Fitting a helical minibinder to a sulfur carrier protein

A protein surface that mixes oily and polar groups poses an awkward chemical problem, because covering the first kind also strips water from the second. The sulfur carrier subunit of molybdopterin synthase from Actinomycetes offers such a site, with a tryptophan, a leucine and several prolines lying among serines and charged residues on its strands and loops. This series ranked variants of a 79-residue minibinder that laid two helices across it. All structures and binding outcomes here were computed predictions, not measurements.

The target sequence: MQVIRVHYWAAARSAAGVAEEDVDVPGPVTLADLRADLVRRHPESDRLADVIKVCSVVIGDRPVSSSDPGSVLVEPGDTVEFLPPFAGG

The starting binder: SGEFERKLKRFERYGEQLDILAMFIDSVITMIEEAEKKLEEGDEEKKEYLENLKEAEKMLIRAFERKKRKYEKADKEDQ

Each design was made from the template, meaning the best binder up to that point, and every substitution was in the binder.

The first design carried Glu33Tyr, in the first helix, where the glutamate hydrogen-bonded to the backbone and side chain of target Ser66. It ranked far lower than the start. No reliable bound arrangement emerged, so there were no new contacts to read, but a bulky aromatic ring was probably a poor substitute for a carboxylate against this serine-rich loop.

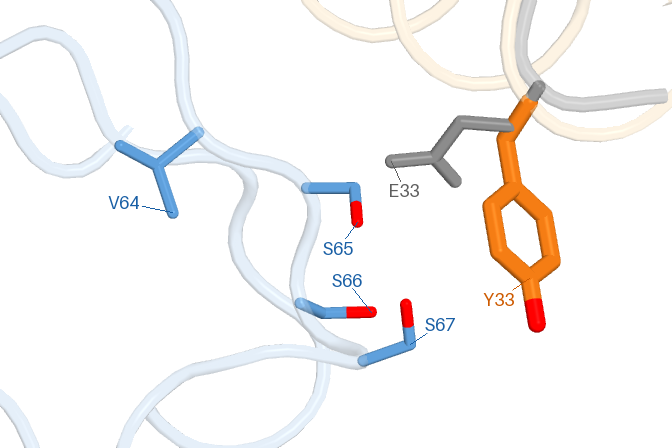
Glu33Tyr beside target Val64, Ser65, Ser66 and Ser67, with the old side chain in gray, the new one in orange and target residues in blue. Each close-up shows one of several predicted models, with close polar atoms joined by dashes; a bond that most other predictions lack is treated as absent in the text.

Glu65Ala removed a negative charge in the second helix that sat close to another on target Glu81. Predicted binding was about the same, and the start remained the template. The alanine made no lasting contact, suggesting that relief of this repulsion was worth little by itself.

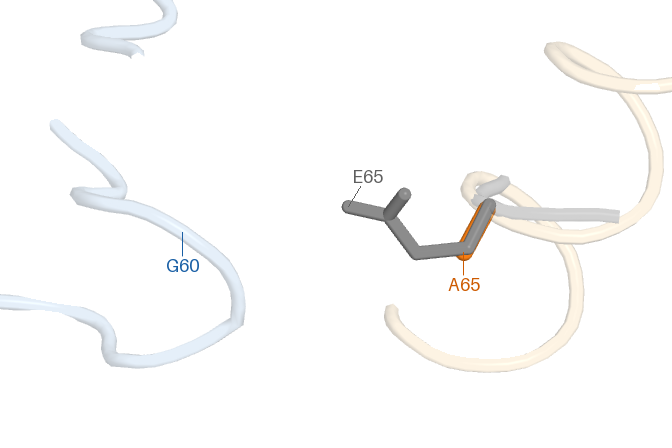
Glu65Ala, shown with target Gly60.

Asp75Lys reversed a charge farther along the second helix, where the aspartate had no regular partner on the target. This design outperformed the start in silico and became the template. The lysine formed a salt bridge with target Glu20, likely helped by its length as well as its positive charge. That pairing apparently outweighed two accompanying changes: binder Glu72 now lay near the same acid, and binder Phe64 lost contact with target Leu83.

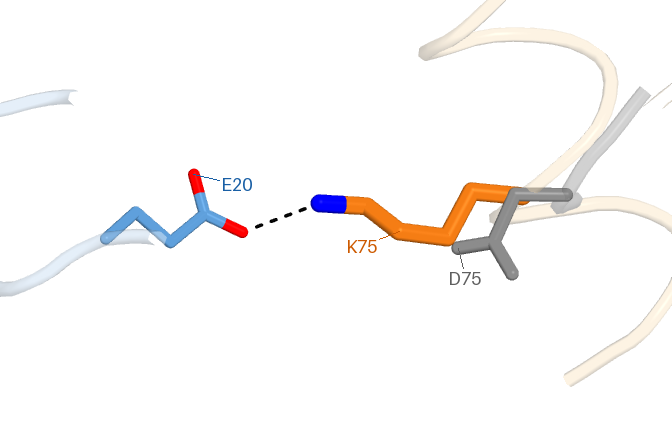
Asp75Lys, shown with target Glu20.

Glu65Lys put a positive charge in place of the glutamate near target Glu81. The design was predicted to bind more tightly, so the template now carried both Lys65 and Lys75. Lys65 rested against target Asp61, formed a salt bridge with it and hydrogen-bonded to the backbone of target Gly60. Elsewhere, binder Ile61 left target Asp61, binder Ile29 reached target Ser65, and binder Glu33 traded its bond to the Ser66 side chain for bonds to target Ser65 and Ser67. Since alanine had made no difference here, the gain probably came from the new interactions more than from removing the acid.

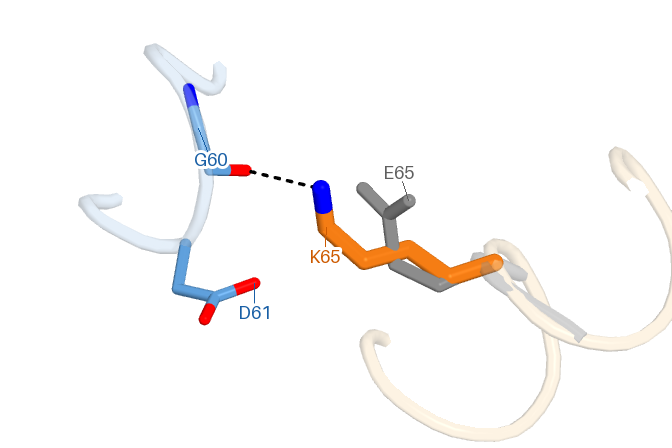
Glu65Lys beside target Gly60 and Asp61.

Met23Ile changed a first-helix methionine that lay across target Ala10, Pro84, Pro85 and Phe86. It ranked about level with the template and was not kept. The shorter, branched isoleucine touched only Phe86, and neighboring binder Phe24 lost its own contact with that ring. The methionine's broad reach seemed to contribute less than its appearance suggested.

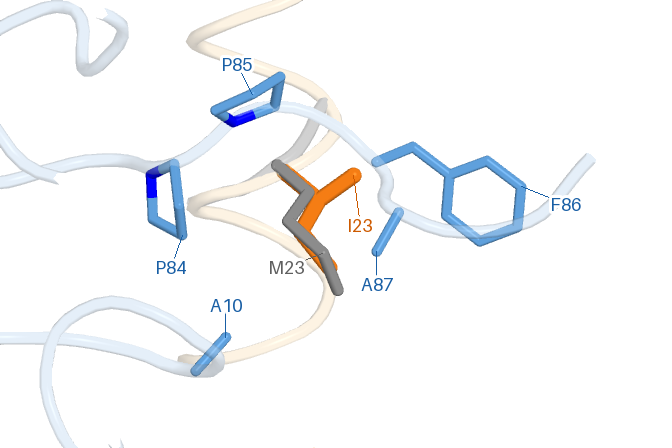
Met23Ile with target Ala10, Pro84, Pro85 and Phe86.

Lys68Ile replaced a second-helix lysine that lay against target His7, Trp9 and Glu81, with a hydrogen bond to the histidine and a salt bridge to the glutamate. Predicted binding hardly changed, and the template stayed. Isoleucine retained only the Trp9 contact, while binder Lys65 lost its salt bridge and binder Tyr71 came away from Trp9. However, binder Ile61 and Phe64 gained contacts with target Val58 and Leu83, respectively, so nonpolar packing may have offset the losses.

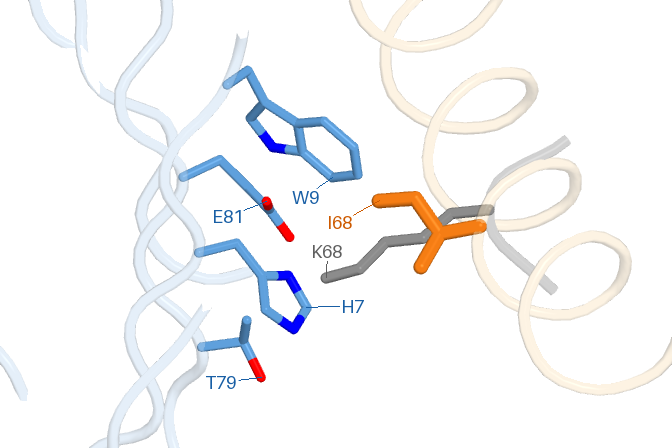
Lys68Ile among target His7, Trp9, Thr79 and Glu81.

Asp26Leu altered the middle of the first helix's binding face. The aspartate hydrogen-bonded to the backbone and side chain of target Ser56 and nestled against target Leu83, Pro84 and Pro85. The design underperformed badly in silico and could not be placed on the target with any certainty. Leucine resembles aspartate in shape, but its side chain cannot form hydrogen bonds, so it would probably cover the serine's polar groups without satisfying them.

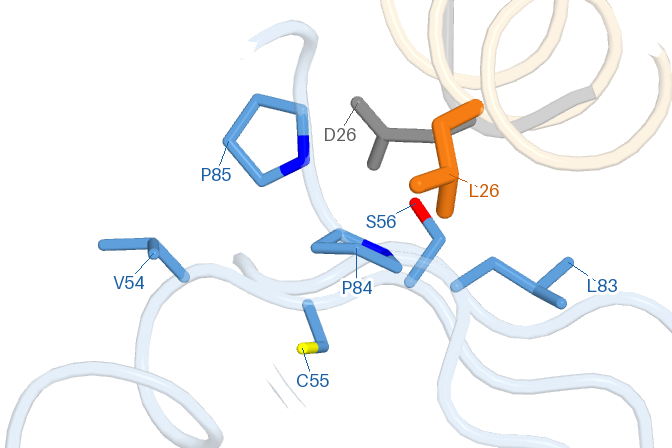
Asp26Leu laid onto the template's pose, with target Ser56, Leu83, Pro84 and Pro85.

Met23Pro was another substitution of the methionine spanning target Ala10 and Pro84 through Phe86. It ranked about the same as the template and was not carried forward. Proline touched only Phe86. Binder Phe64 and Tyr71 picked up contacts with target Leu83 and His7, respectively, and binder Lys68 lost its packing against target Glu81. Proline usually strains a helix, and the contacts did not explain why it was tolerated here.

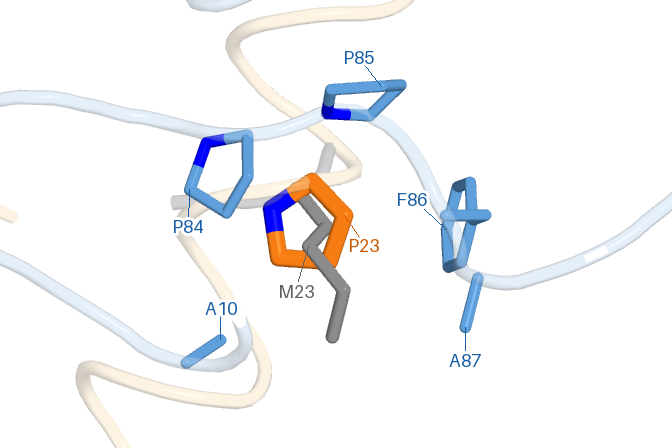
Met23Pro with target Ala10 and Pro84 through Ala87.

Asp78Val exchanged an acid for a small nonpolar residue near the binder's C-terminus, where the aspartate made no persistent contact with the target. Predicted binding was stronger, and Val78 joined Lys65 and Lys75 in the template. The valine had no stable partner either, so contacts did not account for the gain. One possibility is that shedding a negative charge suited a site with several acids of its own.

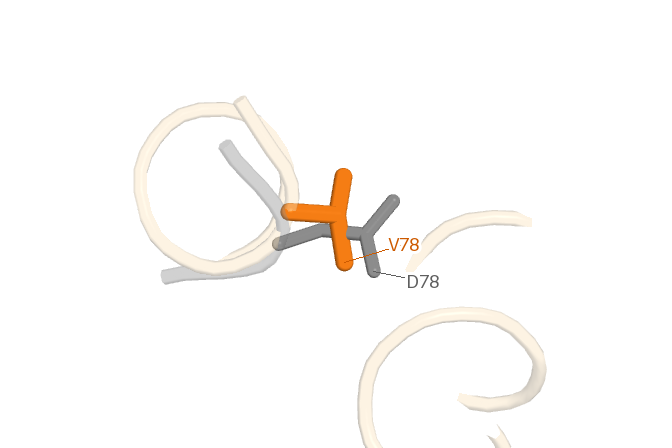
Asp78Val, with no target residue near enough to be drawn.

Phe64Tyr added a hydroxyl to a second-helix ring that rested on target Trp9 and Glu81. The design ranked far worse. Tyrosine nevertheless kept both contacts and hydrogen-bonded to both residues. Farther away, binder Glu33 switched from target Ser67 to Ser66, and binder Ile29 lost target Ser65. These changes did not readily explain so large a drop, though the new bonds may have failed to repay the cost of taking a hydroxyl out of water.

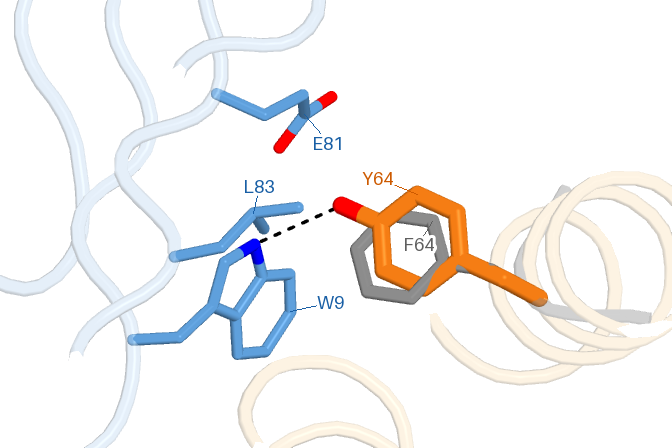
Phe64Tyr beside target Trp9, Glu81 and Leu83.

Asp19Pro replaced a first-helix aspartate that touched target Ala10, hydrogen-bonded to its backbone and formed a salt bridge with target Arg13. This variant was predicted to bind far more weakly, with no dependable position on the target. Proline could supply neither polar interaction and might also have distorted the helix, two causes this design could not separate.

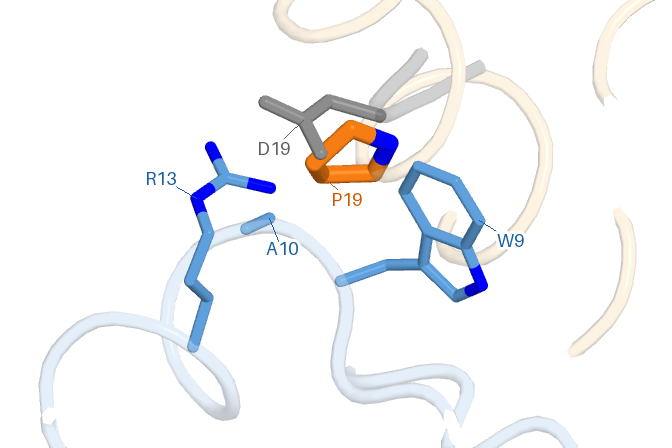
Asp19Pro laid onto the template's pose, with target Trp9, Ala10 and Arg13.

Glu57Asp shortened a second-helix side chain that leaned on target Pro63. The ranking was essentially unchanged, and the template kept its glutamate. Aspartate only grazed the proline, which suggested that this contact carried little weight.

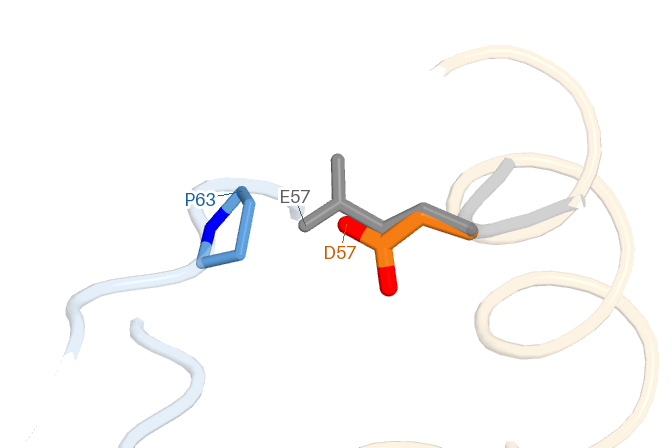
Glu57Asp next to target Pro63.

Glu72Pro removed the second-helix acid that lay near the like charge of target Glu20. Predicted binding was much weaker. The proline made no sustained contact with the target. Because proline lacks the backbone amide hydrogen that helps hold a helix together, it may have disturbed the segment presenting binder Lys68, Tyr71 and Lys75, at a cost greater than any relief from repulsion.

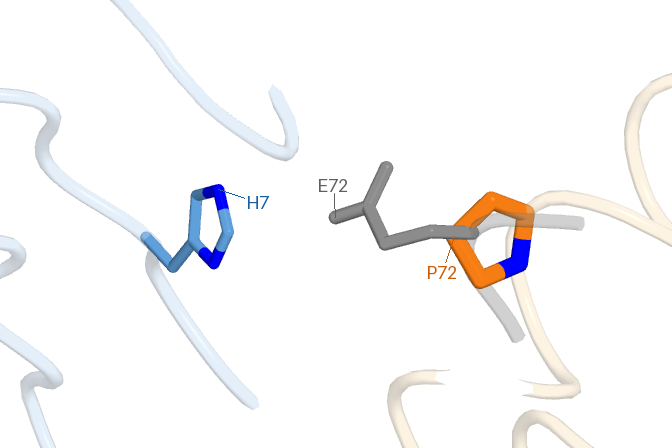
Glu72Pro, shown with target His7.

Asp19Leu put a nonpolar side chain in place of the aspartate paired with target Ala10 and Arg13. It ranked far below the template, and the prediction gave no convincing complex. Leucine is comfortable in helices, so backbone strain was unlikely to explain both results at this position. The simpler inference was that leucine and proline each lacked the carboxylate's hydrogen bond and salt bridge.

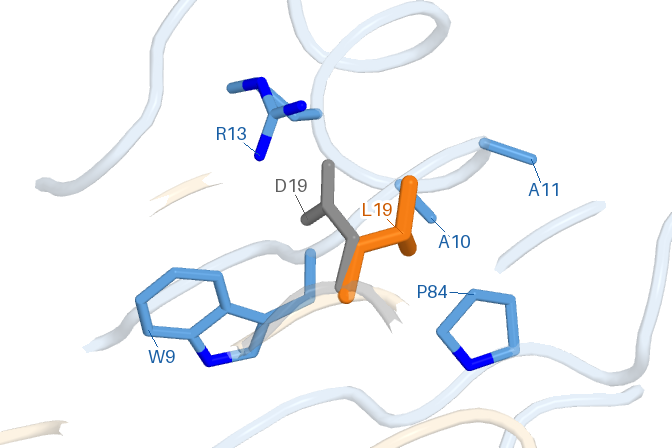
Asp19Leu laid onto the template's pose, with target Trp9, Ala10, Ala11, Arg13 and Pro84.

Asp26Ser placed a smaller, neutral residue where aspartate bonded to target Ser56 and touched Leu83 through Pro85. It performed about as well as the template in silico and was not adopted. The serine hydrogen-bonded to Ser56 and to the backbone of Leu83, and still lay against that leucine. Binder Glu33 moved from target Ser67 to Ser66, binder Ile29 lost target Ser65, and binder Ile61 regained target Asp61. Set beside Asp26Leu, this suggested that the position needed a compact hydrogen-bonding group more than a negative charge.

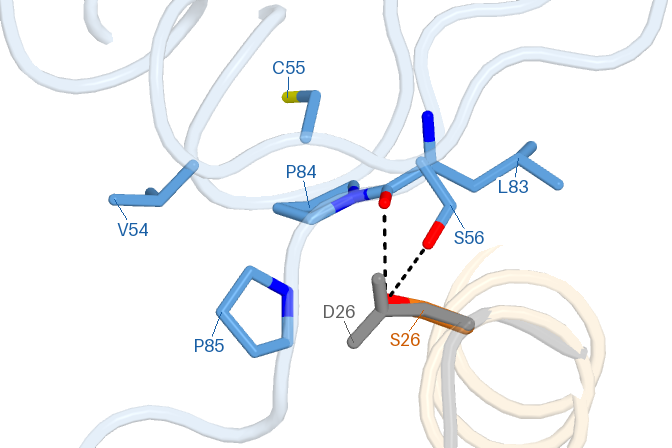
Asp26Ser with target Ser56, Leu83, Pro84 and Pro85.

Lys75Arg exchanged one basic residue for another at the salt bridge with target Glu20. Predicted binding held about steady, and the lysine stayed. Arginine formed the same bridge, implying that a positive charge on a long side chain mattered more than its exact shape.

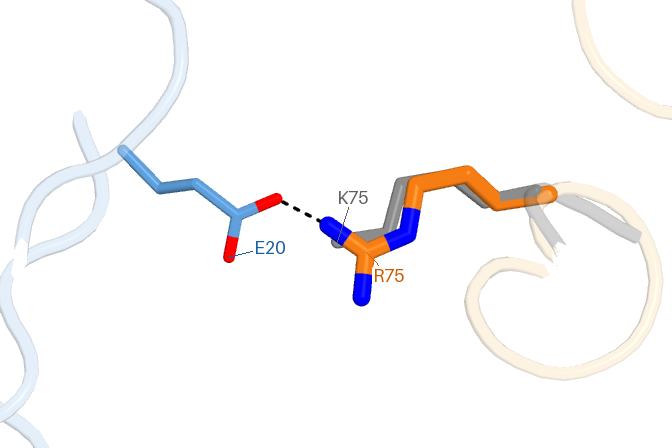
Lys75Arg beside target Glu20.

The best design overall was Glu65Lys + Asp75Lys + Asp78Val, which ranked far higher than the start and had a well-defined predicted interface.

Its sequence: SGEFERKLKRFERYGEQLDILAMFIDSVITMIEEAEKKLEEGDEEKKEYLENLKEAEKMLIRAFKRKKRKYEKAKKEVQ

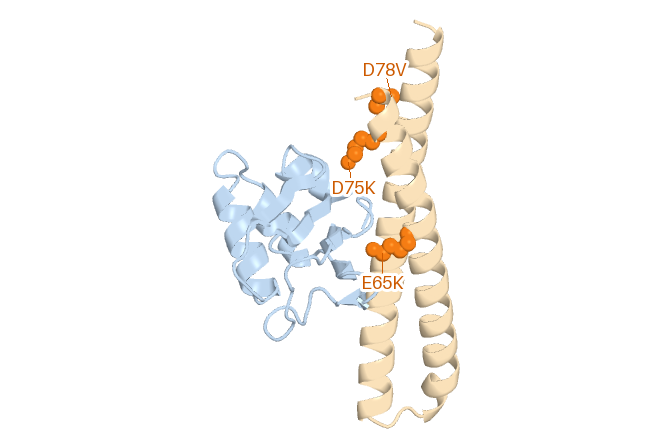
The whole final complex, with the target in pale blue, the binder in pale orange and the side chains that differ from the start as orange spheres.

On the binder's first helix, the predictions favored three polar anchors: an aspartate at 19 for target Ala10 and Arg13, a small hydrogen-bonding residue at 26 for target Ser56, and a glutamate at 33 for the target's Ser65 to Ser67 loop. Alongside them, binder Leu18, Ala22, Ile25 and Phe64 covered target Trp9 and Leu83, while binder Ile29 and Ile61 covered target Pro63. Of these nonpolar residues only Phe64 was varied, and its plain ring was strongly preferred to tyrosine.

On the second helix, the predictions favored lysine or arginine at 75 opposite target Glu20, valine over aspartate at 78, and lysine at 65. That lysine kept its hydrogen bond to target Gly60 in the final model, though no longer its salt bridge to Asp61. Binder positions 23, 57 and 68 tolerated the substitutions tried. The changes to avoid, by these predictions, were nonpolar or aromatic replacements for the polar anchors, a hydroxyl on the ring at 64, and proline at 19 or 72.